# Reshaping a nanobody against a DUF3299 protein

A phenylalanine, the second of an adjacent pair in a surface loop, lies where the CDR1 and CDR2 loops of a nanobody meet its target, a DUF3299 domain-containing protein from Chitinophagaceae.

Target sequence: MNKFILLVSCLGVLQSFVLQNEVLPVSWDTLQDVPFREAFVKEIGGYMLFPNFTPALKKLDGKIVRIEGYVVPFDKTGAKIALSANSYAACFFCGKAGPASVMTINLKVPNTKYRTDQYRSFKGKLRLNEKDVNEFYYILEGAEQVKQ

Starting nanobody: EVQLVESGGGLVQAGDSLRLSCTASGRTDSIIFFAWFRQAPGKEREFVSVILSTGRPIDYADSVRGRFSISADSAKNTVYLQMNSLKPEDTAVYYCAVSTRLGGFNPDRPSSYDHWGQGTQVTVSS

In silico complex, binder last:
Amino acid sequence: MNKFILLVSCLGVLQSFVLQNEVLPVSWDTLQDVPFREAFVKEIGGYMLFPNFTPALKKLDGKIVRIEGYVVPFDKTGAKIALSANSYAACFFCGKAGPASVMTINLKVPNTKYRTDQYRSFKGKLRLNEKDVNEFYYILEGAEQVKQ
Amino acid sequence: EVQLVESGGGLVQAGDSLRLSCTASGRTDSIIFFAWFRQAPGKEREFVSVILSTGRPIDYADSVRGRFSISADSAKNTVYLQMNSLKPEDTAVYYCAVSTRLGGFNPDRPSSYDHWGQGTQVTVSS
């Protein structure tokens, strides 16, 4: 076998391996591009907004992604934090931004040292939530901080 | 199950200060938000202030901004409302509330909160 054929074969294997292990960068522009419907929820006694996830968003479900944003600690144990498209003064918690502008980061290793408005990047498995009224629309599972 | 006990209400003069406390017990690890609401005679329950259970204040009603301060002692599962420069229109029953839910949260709406205290009376005389 000549060296040219071996080189082409190695490049093909490397390209397949890279595609299988790729961490997909995801933006808040992508996540916020979601239509809503309003529905009454008996257990809360009120109306809530539910996401009608698009096919583009559904393709991200279960993928390893990377996203950056502003940290908002809300869990005393340090197992979870919120990640926001907006700084705290302009975020979902203050009623200044919609429900698709925030996600839960379920940390692989609990950490109580995060502070509000730190700008950080995380990777993890993206989960879309269209049904559970107790969670945000987006959850990052097994998440760890990565370099921006 | 979460239970809430408010304390610190009373009768004060206009311009005085008062500090309310609310202590949570039960399944307190599920609490995400603490809030204060108040209800004056013949009026609907109105939002006063809200804080993350981790101790970061979120918002205040415009009528109290700059006079009232919300804070928390996360280790004691206790939230406080420091009320300064009290006015007769601050007279109300003050309620502590919590939310254990992230979805659909609106701090101004009583329906966002799934547990409530019995309330504590604050009366401000002129």
């Amino acid at each position: 076998m000549n060296k040219f054929i071996l080189l082409v074969s190695c490049l093909g294997v490397l390209q397949s391996f890279v595609l299988q292990n790729e961490v997909l960068p995801v933006s808040w522009d992508t996540l916020q591009d979601v239509p809503f419907r309003e529905a009454f929820v008996k257990e809360i006694g009120g109306y809530m907004l539910f996401p009608n996830f698009t096919p583009a968003l559904k393709k991200l479900d279960g993928k390893i992604v990377r996203i950056e944003g502003y940290v908002v600690p809300f869990d005393k144990t340090g197992a979870k934090i919120a990640l926001s498209a907006n700084s705290y003064a302009a975020c979902f918690f203050c009623g200044k931004a919609g429900p698709a502008s925030v996600m839960t980061i379920n940390l692989k290793v609990p950490n109580t040292k995060y502070r509000t408005d730190q700008y950080r990047s995380f990777k993890g498995k993206l989960r879309l939530n269209e049904k559970d009224v107790n969670e945000f629309y987006y959850i990052l599972e097994g998440a760890e901080q990565v370099k921006q | 199950e979460v239970q809430l006990v408010e304390s610190g209400g009373g009768l004060v003069q206009a311009g005085d200060s008062l500090r309310l406390s609310c202590t949570a017990s039960g399944r307190t690890d599920s609490i995400i938000f603490f809030a204060w609401f108040r209800q004056a005679p013949g009026k609907e329950r109105e939002f006063v202030s809200v804080i993350l259970s981790t101790g970061r204040p979120i918002d205040y009603a415009d009528s109290v901004r700059g006079r009232f301060s919300i804070s928390a002692d996360s280790a004691k599962n206790t939230v406080y409302l420091q009320m300064n420069s009290l006015k007769p229109e601050d007279t109300a029953v003050y309620y502590c509330a919590v939310s254990t839910r992230l979805g659909g949260f609106n701090p101004d709406r009583p329906s966002s909160y799934d547990h409530w205290g019995q309330g504590t009376q604050v009366t401000v005389s002129s």

All structures and outcomes here come from a predictive model, and none has been confirmed by experiment. Each step makes swaps in the template, meaning the best nanobody so far. Numbering runs sequentially along each chain, not by an antibody scheme.

## Step 1: Phe33→Asp

Phe33 in CDR1 rests against target Phe93. When Phe33→Asp is introduced, predicted binding is greatly weakened. The model cannot place the variant reliably, plausibly because a short, charged side chain makes a poor partner for an aromatic ring.

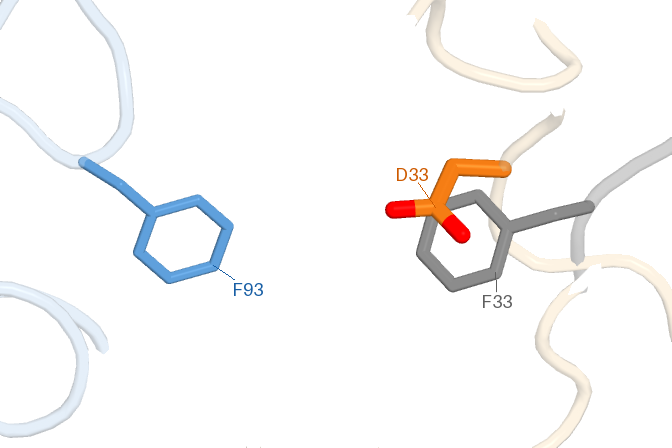
Phe33→Asp beside target Phe93, with the old side chain gray, the new one orange and the target blue. The close-ups each come from a single predicted structure, whose polar contacts are dashed; the discussion ignores those that don't recur across predictions.

## Step 2: Arg56→Tyr/Leu102→Asp

Arg56 in CDR2 contacts target Tyr88 and Thr116, while Leu102 in CDR3 lies against target Phe74, Glu135 and Phe136. Following these swaps, the target is expected to be bound far worse. No convincing complex forms. Burying aspartate among phenylalanines is a likely cost, though neither swap is tested alone.

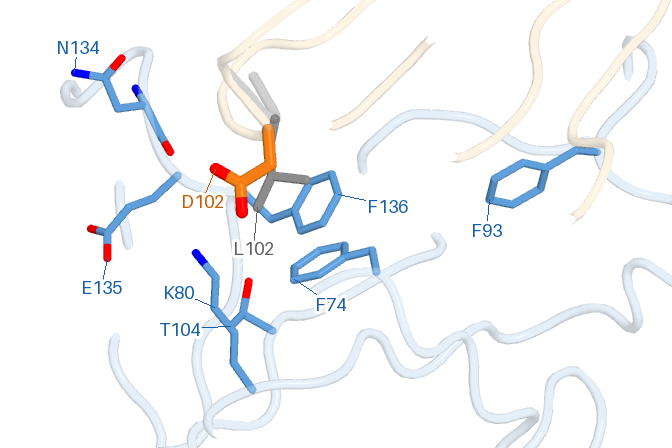
Leu102→Asp with target Phe74, Asn134, Glu135 and Phe136.

## Step 3: Thr54→Trp/Gly104→Leu

Thr54 in CDR2 hydrogen-bonds to the backbone of target Pro73 and fits against Phe74 through Lys76. Gly104 in CDR3 grazes target Met48. By the model's reckoning, this variant is a much weaker binder. Its placement is uncertain, suggesting that at least one position lacks room for the added bulk.

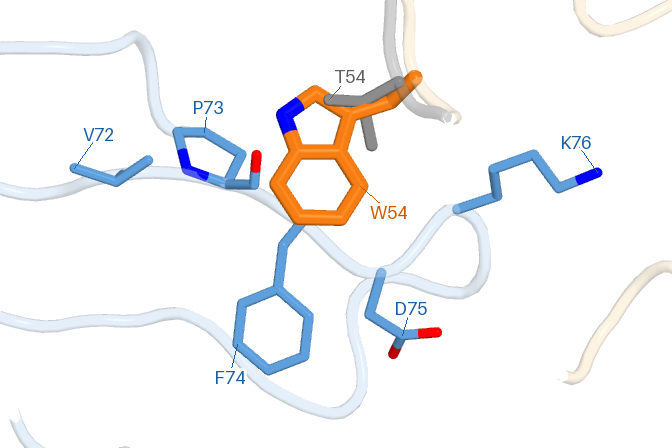
Thr54→Trp, overlaid on the template's pose, with target Val72 through Lys76.

## Step 4: Gly103→Tyr/Ser111→Arg

In CDR3, Gly103 shares a backbone hydrogen bond with target Val133, and Ser111 brushes target Ile44. When both swaps are introduced, predicted binding improves, and the variant becomes the template.

Tyr103 settles among target residues including Met48, Phe92, Pro99 and Tyr137, and hydrogen-bonds to the Leu49 backbone. Arg111 only skims the target. A ring with a polar tip seems suited to this largely nonpolar patch, but the gain belongs to the pair.

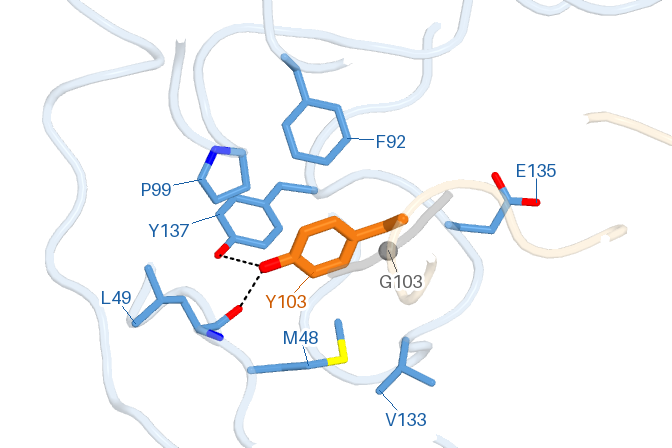
Gly103→Tyr with target Met48, Leu49, Phe92 and Tyr137.

## Step 5: Pro107→Phe/Arg111→Ile

Pro107 in CDR3 has no lasting contact, and Arg111 lies loosely along target Lys42 through Gly45. Following these swaps, predicted binding is about the same, so the template stays. Ile111 packs against target Ile44 and Phe107 grazes target Phe93, but nanobody Arg101 loses its own Ile44 contact. Gains and losses may cancel.

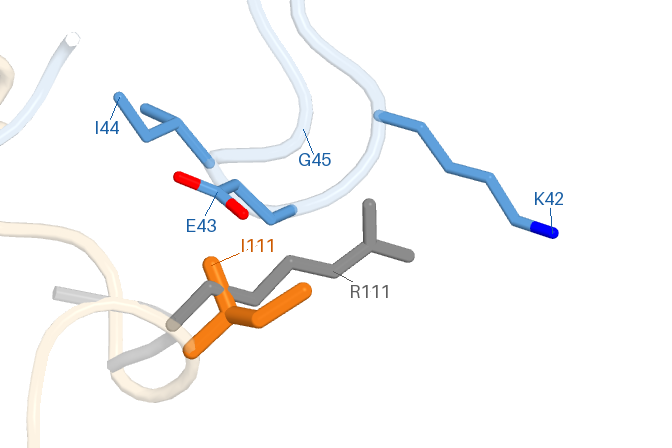
Arg111→Ile with target Lys42 through Gly45.

## Step 6: Tyr103→Trp

Tyr103 occupies the patch around target Met48, Phe92 and Tyr137. By the model's reckoning, the tryptophan variant is a weaker binder. It keeps the bond to target Leu49 but leaves Phe92, Pro99 and Phe136 for residues including Phe50, Pro51 and Asp132. The larger ring probably cannot sit in the same place.

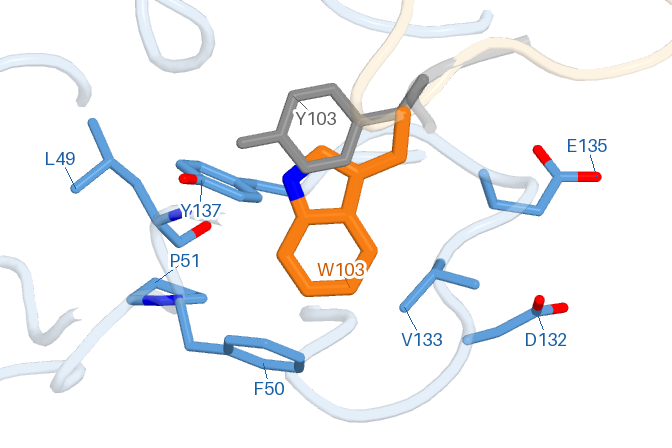
Tyr103→Trp with target Leu49, Phe50, Pro51 and Asp132.

## Step 7: Phe33→Trp/Arg101→His

Phe33 touches target Phe93, while Arg101 in CDR3 forms a salt bridge with target Glu43 and contacts Ile44 and Asn134. When both are swapped, predicted binding is sharply weakened, and no dependable arrangement emerges. Histidine, shorter and mostly neutral, is unlikely to keep the bridge, and tryptophan may crowd its neighbors.

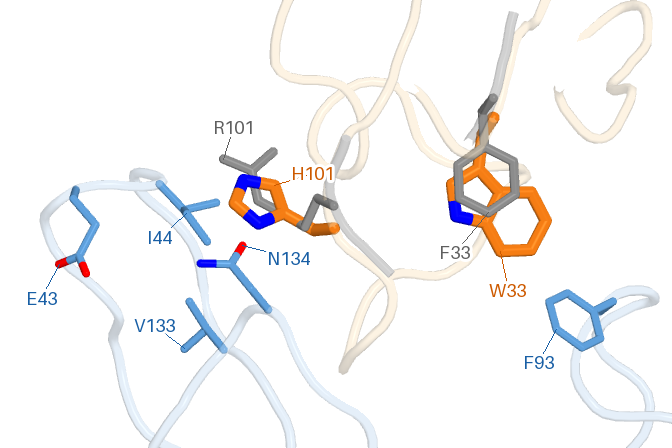
Phe33→Trp/Arg101→His with target Glu43, Ile44, Phe93 and Asn134.

## Step 8: Ile58→Met/Asp114→Gln

Ile58 in CDR2 only just reaches target Tyr88 and Phe93, and Asp114 in CDR3 has no steady partner. Following these swaps, the target is expected to be bound better, and both are kept. Met58 packs against target Phe93, perhaps because its flexible, unbranched chain reaches farther. Gln114 makes no regular contact, though removing a charge could also matter.

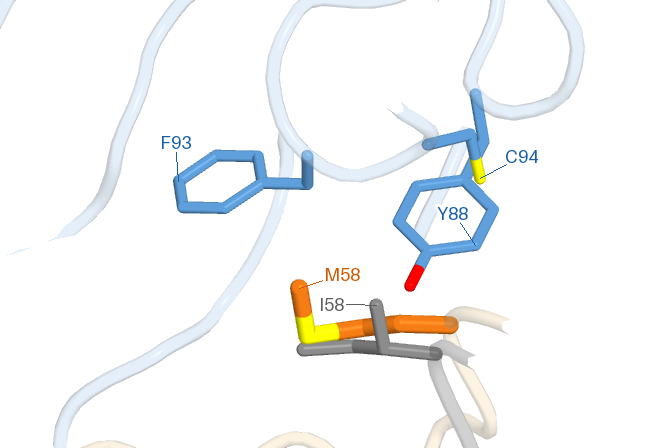
Ile58→Met with target Tyr88, Phe93 and Cys94.

## Step 9: Ser53→Ala/Tyr103→Ala

Ser53 in CDR2 lightly touches target Phe74 and Lys76, while Tyr103 fills its patch and hydrogen-bonds to target Leu49 and Tyr137. The model makes this variant a far weaker binder. Ala103 reaches only target Val133 through Glu135. Lost ring contacts may contribute, as may the missing serine hydroxyl or an altered loop shape.

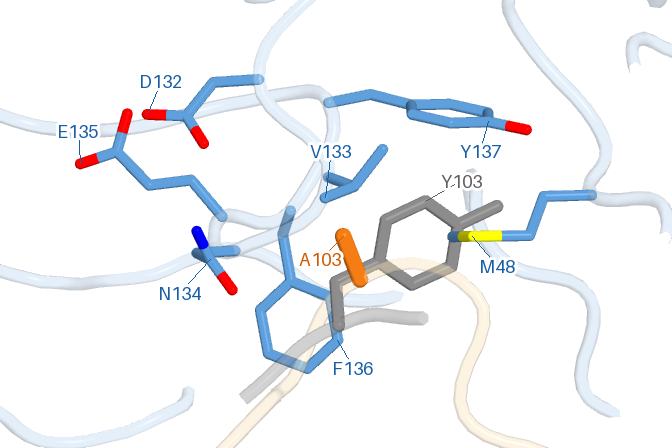
Tyr103→Ala with target Met48 and Asp132 through Tyr137.

## Step 10: Ile32→Val/Pro57→Val

Ile32 in CDR1 leans on target Phe74, and the backbone of Pro57 in CDR2 hydrogen-bonds to target Tyr88. When both become valine, predicted binding is greatly weakened. Both interactions survive, so the contacts do not explain the loss.

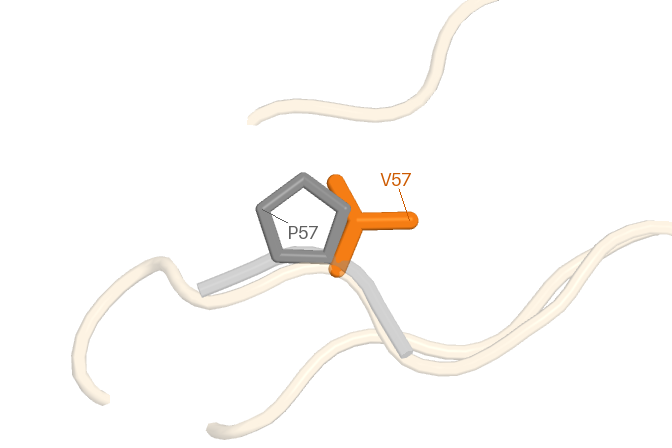
Pro57→Val, with no target residue near enough to draw.

## Step 11: Pro107→Phe/Arg111→Ile

This pair now meets a template carrying Met58 and Gln114, in which Pro107 still lacks a partner and Arg111 rests on target Gly45. Following the swaps, predicted binding is better, and both join the template.

Ile111 makes a nonpolar contact with target Ile44, Phe107 brushes target Phe92 and Phe93, and nanobody Arg101 gains packing against target Glu43. Unlike in step 5, Arg101 gives up no contact, which may explain the difference. A neutral swap can be worth retrying on a new background.

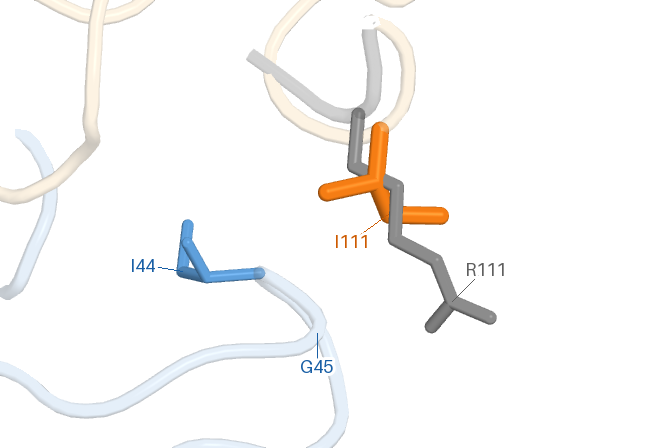
Arg111→Ile with target Ile44 and Gly45.

## Step 12: Leu102→Ser

Leu102 nestles against target Phe74 and Phe136. By the model's reckoning, the serine variant is a much weaker binder. Ser102 makes a backbone bond to target Asn134 but loses Phe74, and nanobody Arg101 loses its salt bridge. A small polar side chain probably leaves this hydrophobic site underfilled.

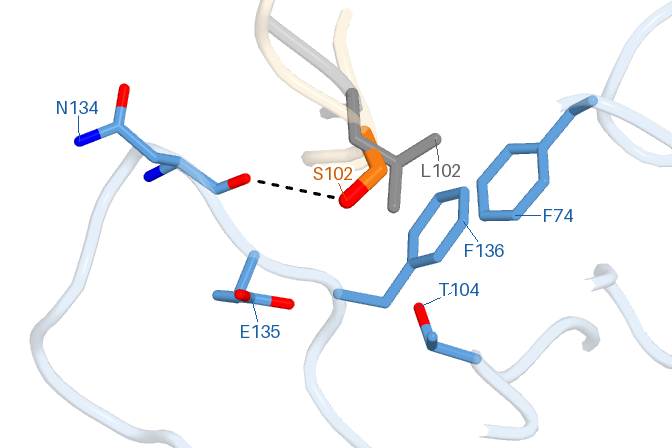
Leu102→Ser with target Phe74, Asn134 and Phe136.

## Step 13: Ser53→Pro/Leu102→Phe

Ser53 skims target Phe74 and Lys76, and Leu102 contacts target Phe74 and Phe136. When these swaps are introduced, predicted binding falls steeply, leaving no trustworthy complex. Proline may distort CDR2, or phenylalanine may fit poorly in leucine's place.

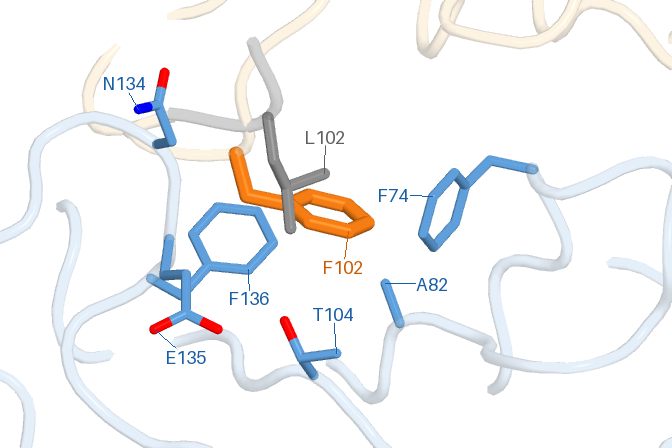
Leu102→Phe with target Phe74, Ala82, Thr104 and Phe136.

## Step 14: Leu52→Tyr/Arg56→Thr

In CDR2, Leu52 lies against target Tyr88 and Phe93, and Arg56 against target Tyr88 and Thr116. Following these swaps, the target is expected to be bound far worse. The nanobody shifts, with Tyr52 moving to target Val72 and Phe74. Thr56 keeps its partners and adds a hydrogen bond to Thr116, so the bulky tyrosine is the likelier cause.

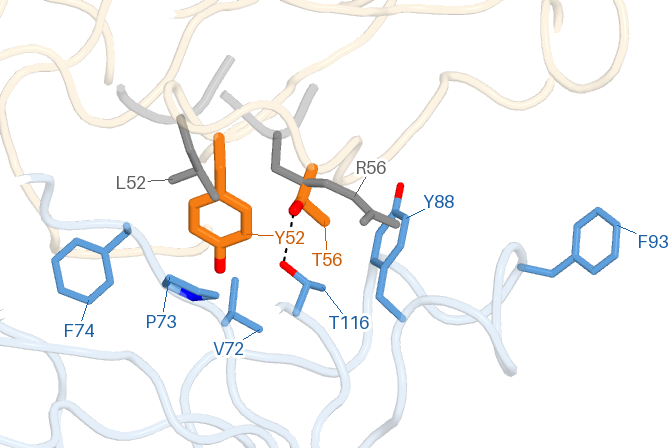
Leu52→Tyr/Arg56→Thr with target Val72, Phe74, Tyr88, Phe93 and Thr116.

## Step 15: Leu102→Phe/Phe105→Gly

Leu102 sits against target Phe74 and Phe136, while Phe105 in CDR3 grazes target Ile44. The model rates this variant a weaker binder. Phe102 keeps both aromatic partners and adds target Glu135, but nanobody Tyr103 loses target Pro99. The larger ring may nudge the loop, or glycine may loosen it.

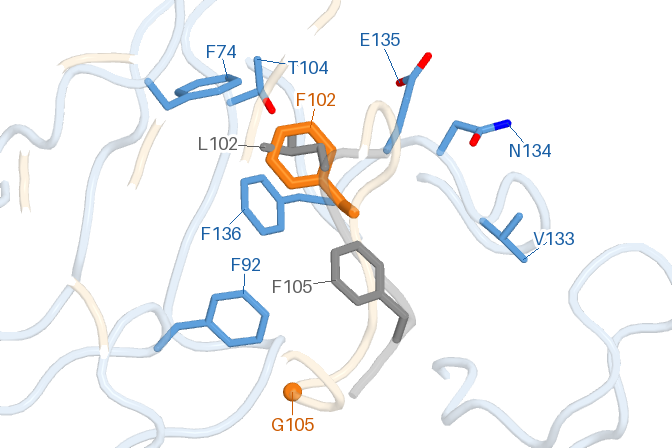
Leu102→Phe/Phe105→Gly with target Phe74, Phe92, Glu135 and Phe136.

## Step 16: Arg56→Asp

Arg56 rests on target Tyr88 and Thr116. When Arg56→Asp is introduced, predicted binding improves, and the swap is carried forward. Asp56 retains that packing, hydrogen-bonds to target Thr116 and bonds through its backbone to target Tyr88. A short hydrogen-bond acceptor apparently suits this spot better than a long, positive side chain.

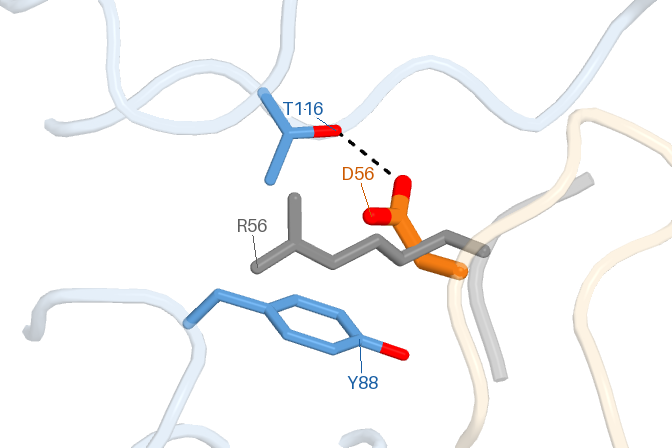
Arg56→Asp with target Tyr88 and Thr116.

## Step 17: Tyr103→Gly

Tyr103 now contacts target Met48, Val133, Asn134 and Tyr137 and bonds to the Leu49 backbone. Following its return to glycine, the target is expected to be bound about as well, and the template keeps tyrosine.

Gly103 makes just a backbone hydrogen bond with target Asn134. The ring is thus dispensable in this template, which cautions against crediting it for steps 4 and 9. Glycine may allow a backbone shape that alanine cannot adopt.

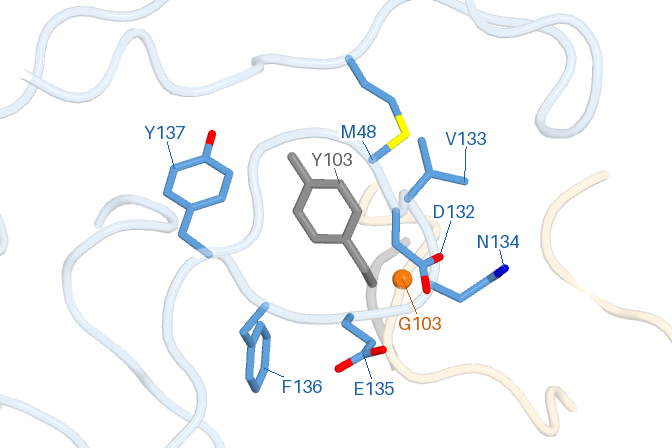
Tyr103→Gly with target Met48, Val133, Asn134 and Tyr137.

## Step 18: Asp56→Leu/Met58→Ile

Asp56 hydrogen-bonds to target Tyr88 and Thr116, and Met58 presses on target Phe93. By the model's reckoning, this variant is a far weaker binder. Leu56 keeps the packing without the hydrogen bonds, while Ile58 scarcely reaches Phe93. Both losses probably count, consistent with steps 8 and 16.

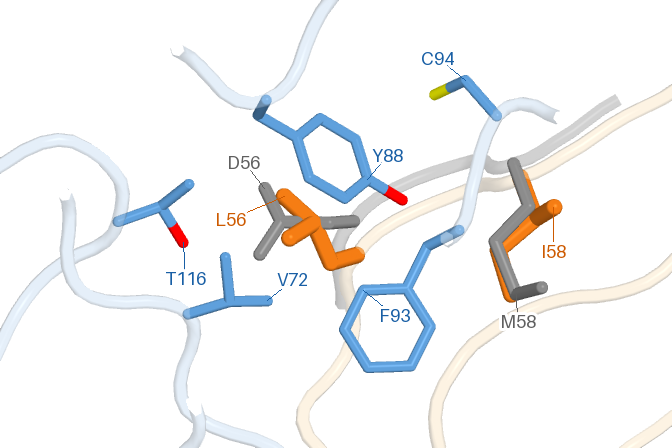
Asp56→Leu/Met58→Ile with target Tyr88, Phe93 and Thr116.

## What this target wants

The best design is the template from step 16, predicted to bind far better than the start. It carries Arg56→Asp/Ile58→Met/Gly103→Tyr/Pro107→Phe/Ser111→Ile/Asp114→Gln.

Final nanobody: EVQLVESGGGLVQAGDSLRLSCTASGRTDSIIFFAWFRQAPGKEREFVSVILSTGDPMDYADSVRGRFSISADSAKNTVYLQMNSLKPEDTAVYYCAVSTRLYGFNFDRPISYQHWGQGTQVTVSS

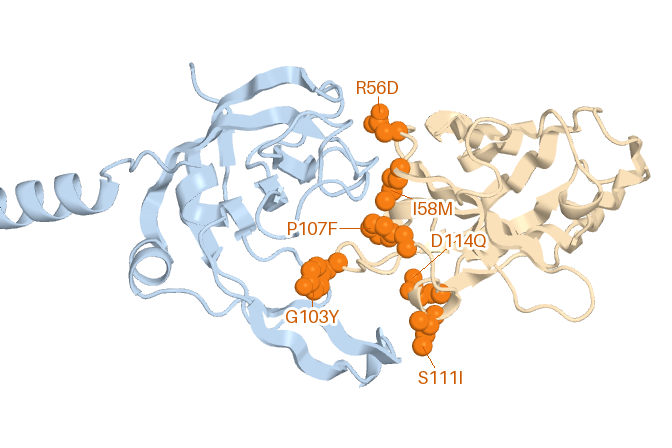
The final complex, with the target pale blue, the nanobody pale orange and the changed side chains as orange spheres.

The predictions favor closely fitted nonpolar side chains on the target's aromatic loops: nanobody Phe33, Leu52 and Met58 against target Phe93, and nanobody Leu102 against target Phe74 and Phe136. Around that core, they favor Thr54 bonding to the target backbone, a short acceptor such as Asp56 at target Thr116, Arg101 opposite target Glu43, and Ile111, introduced with Phe107, at target Ile44. In the final design, position 103 accepts tyrosine or glycine, whereas tryptophan fares worse in an earlier template.

The predictions argue most directly against aspartate at nanobody position 33 and serine at 102. With less certainty, because the swaps come in pairs, they also discourage extra bulk at 33, 52, 54, 102 and 104, leucine at 56, and changes to Ile32, Ser53 or Pro57.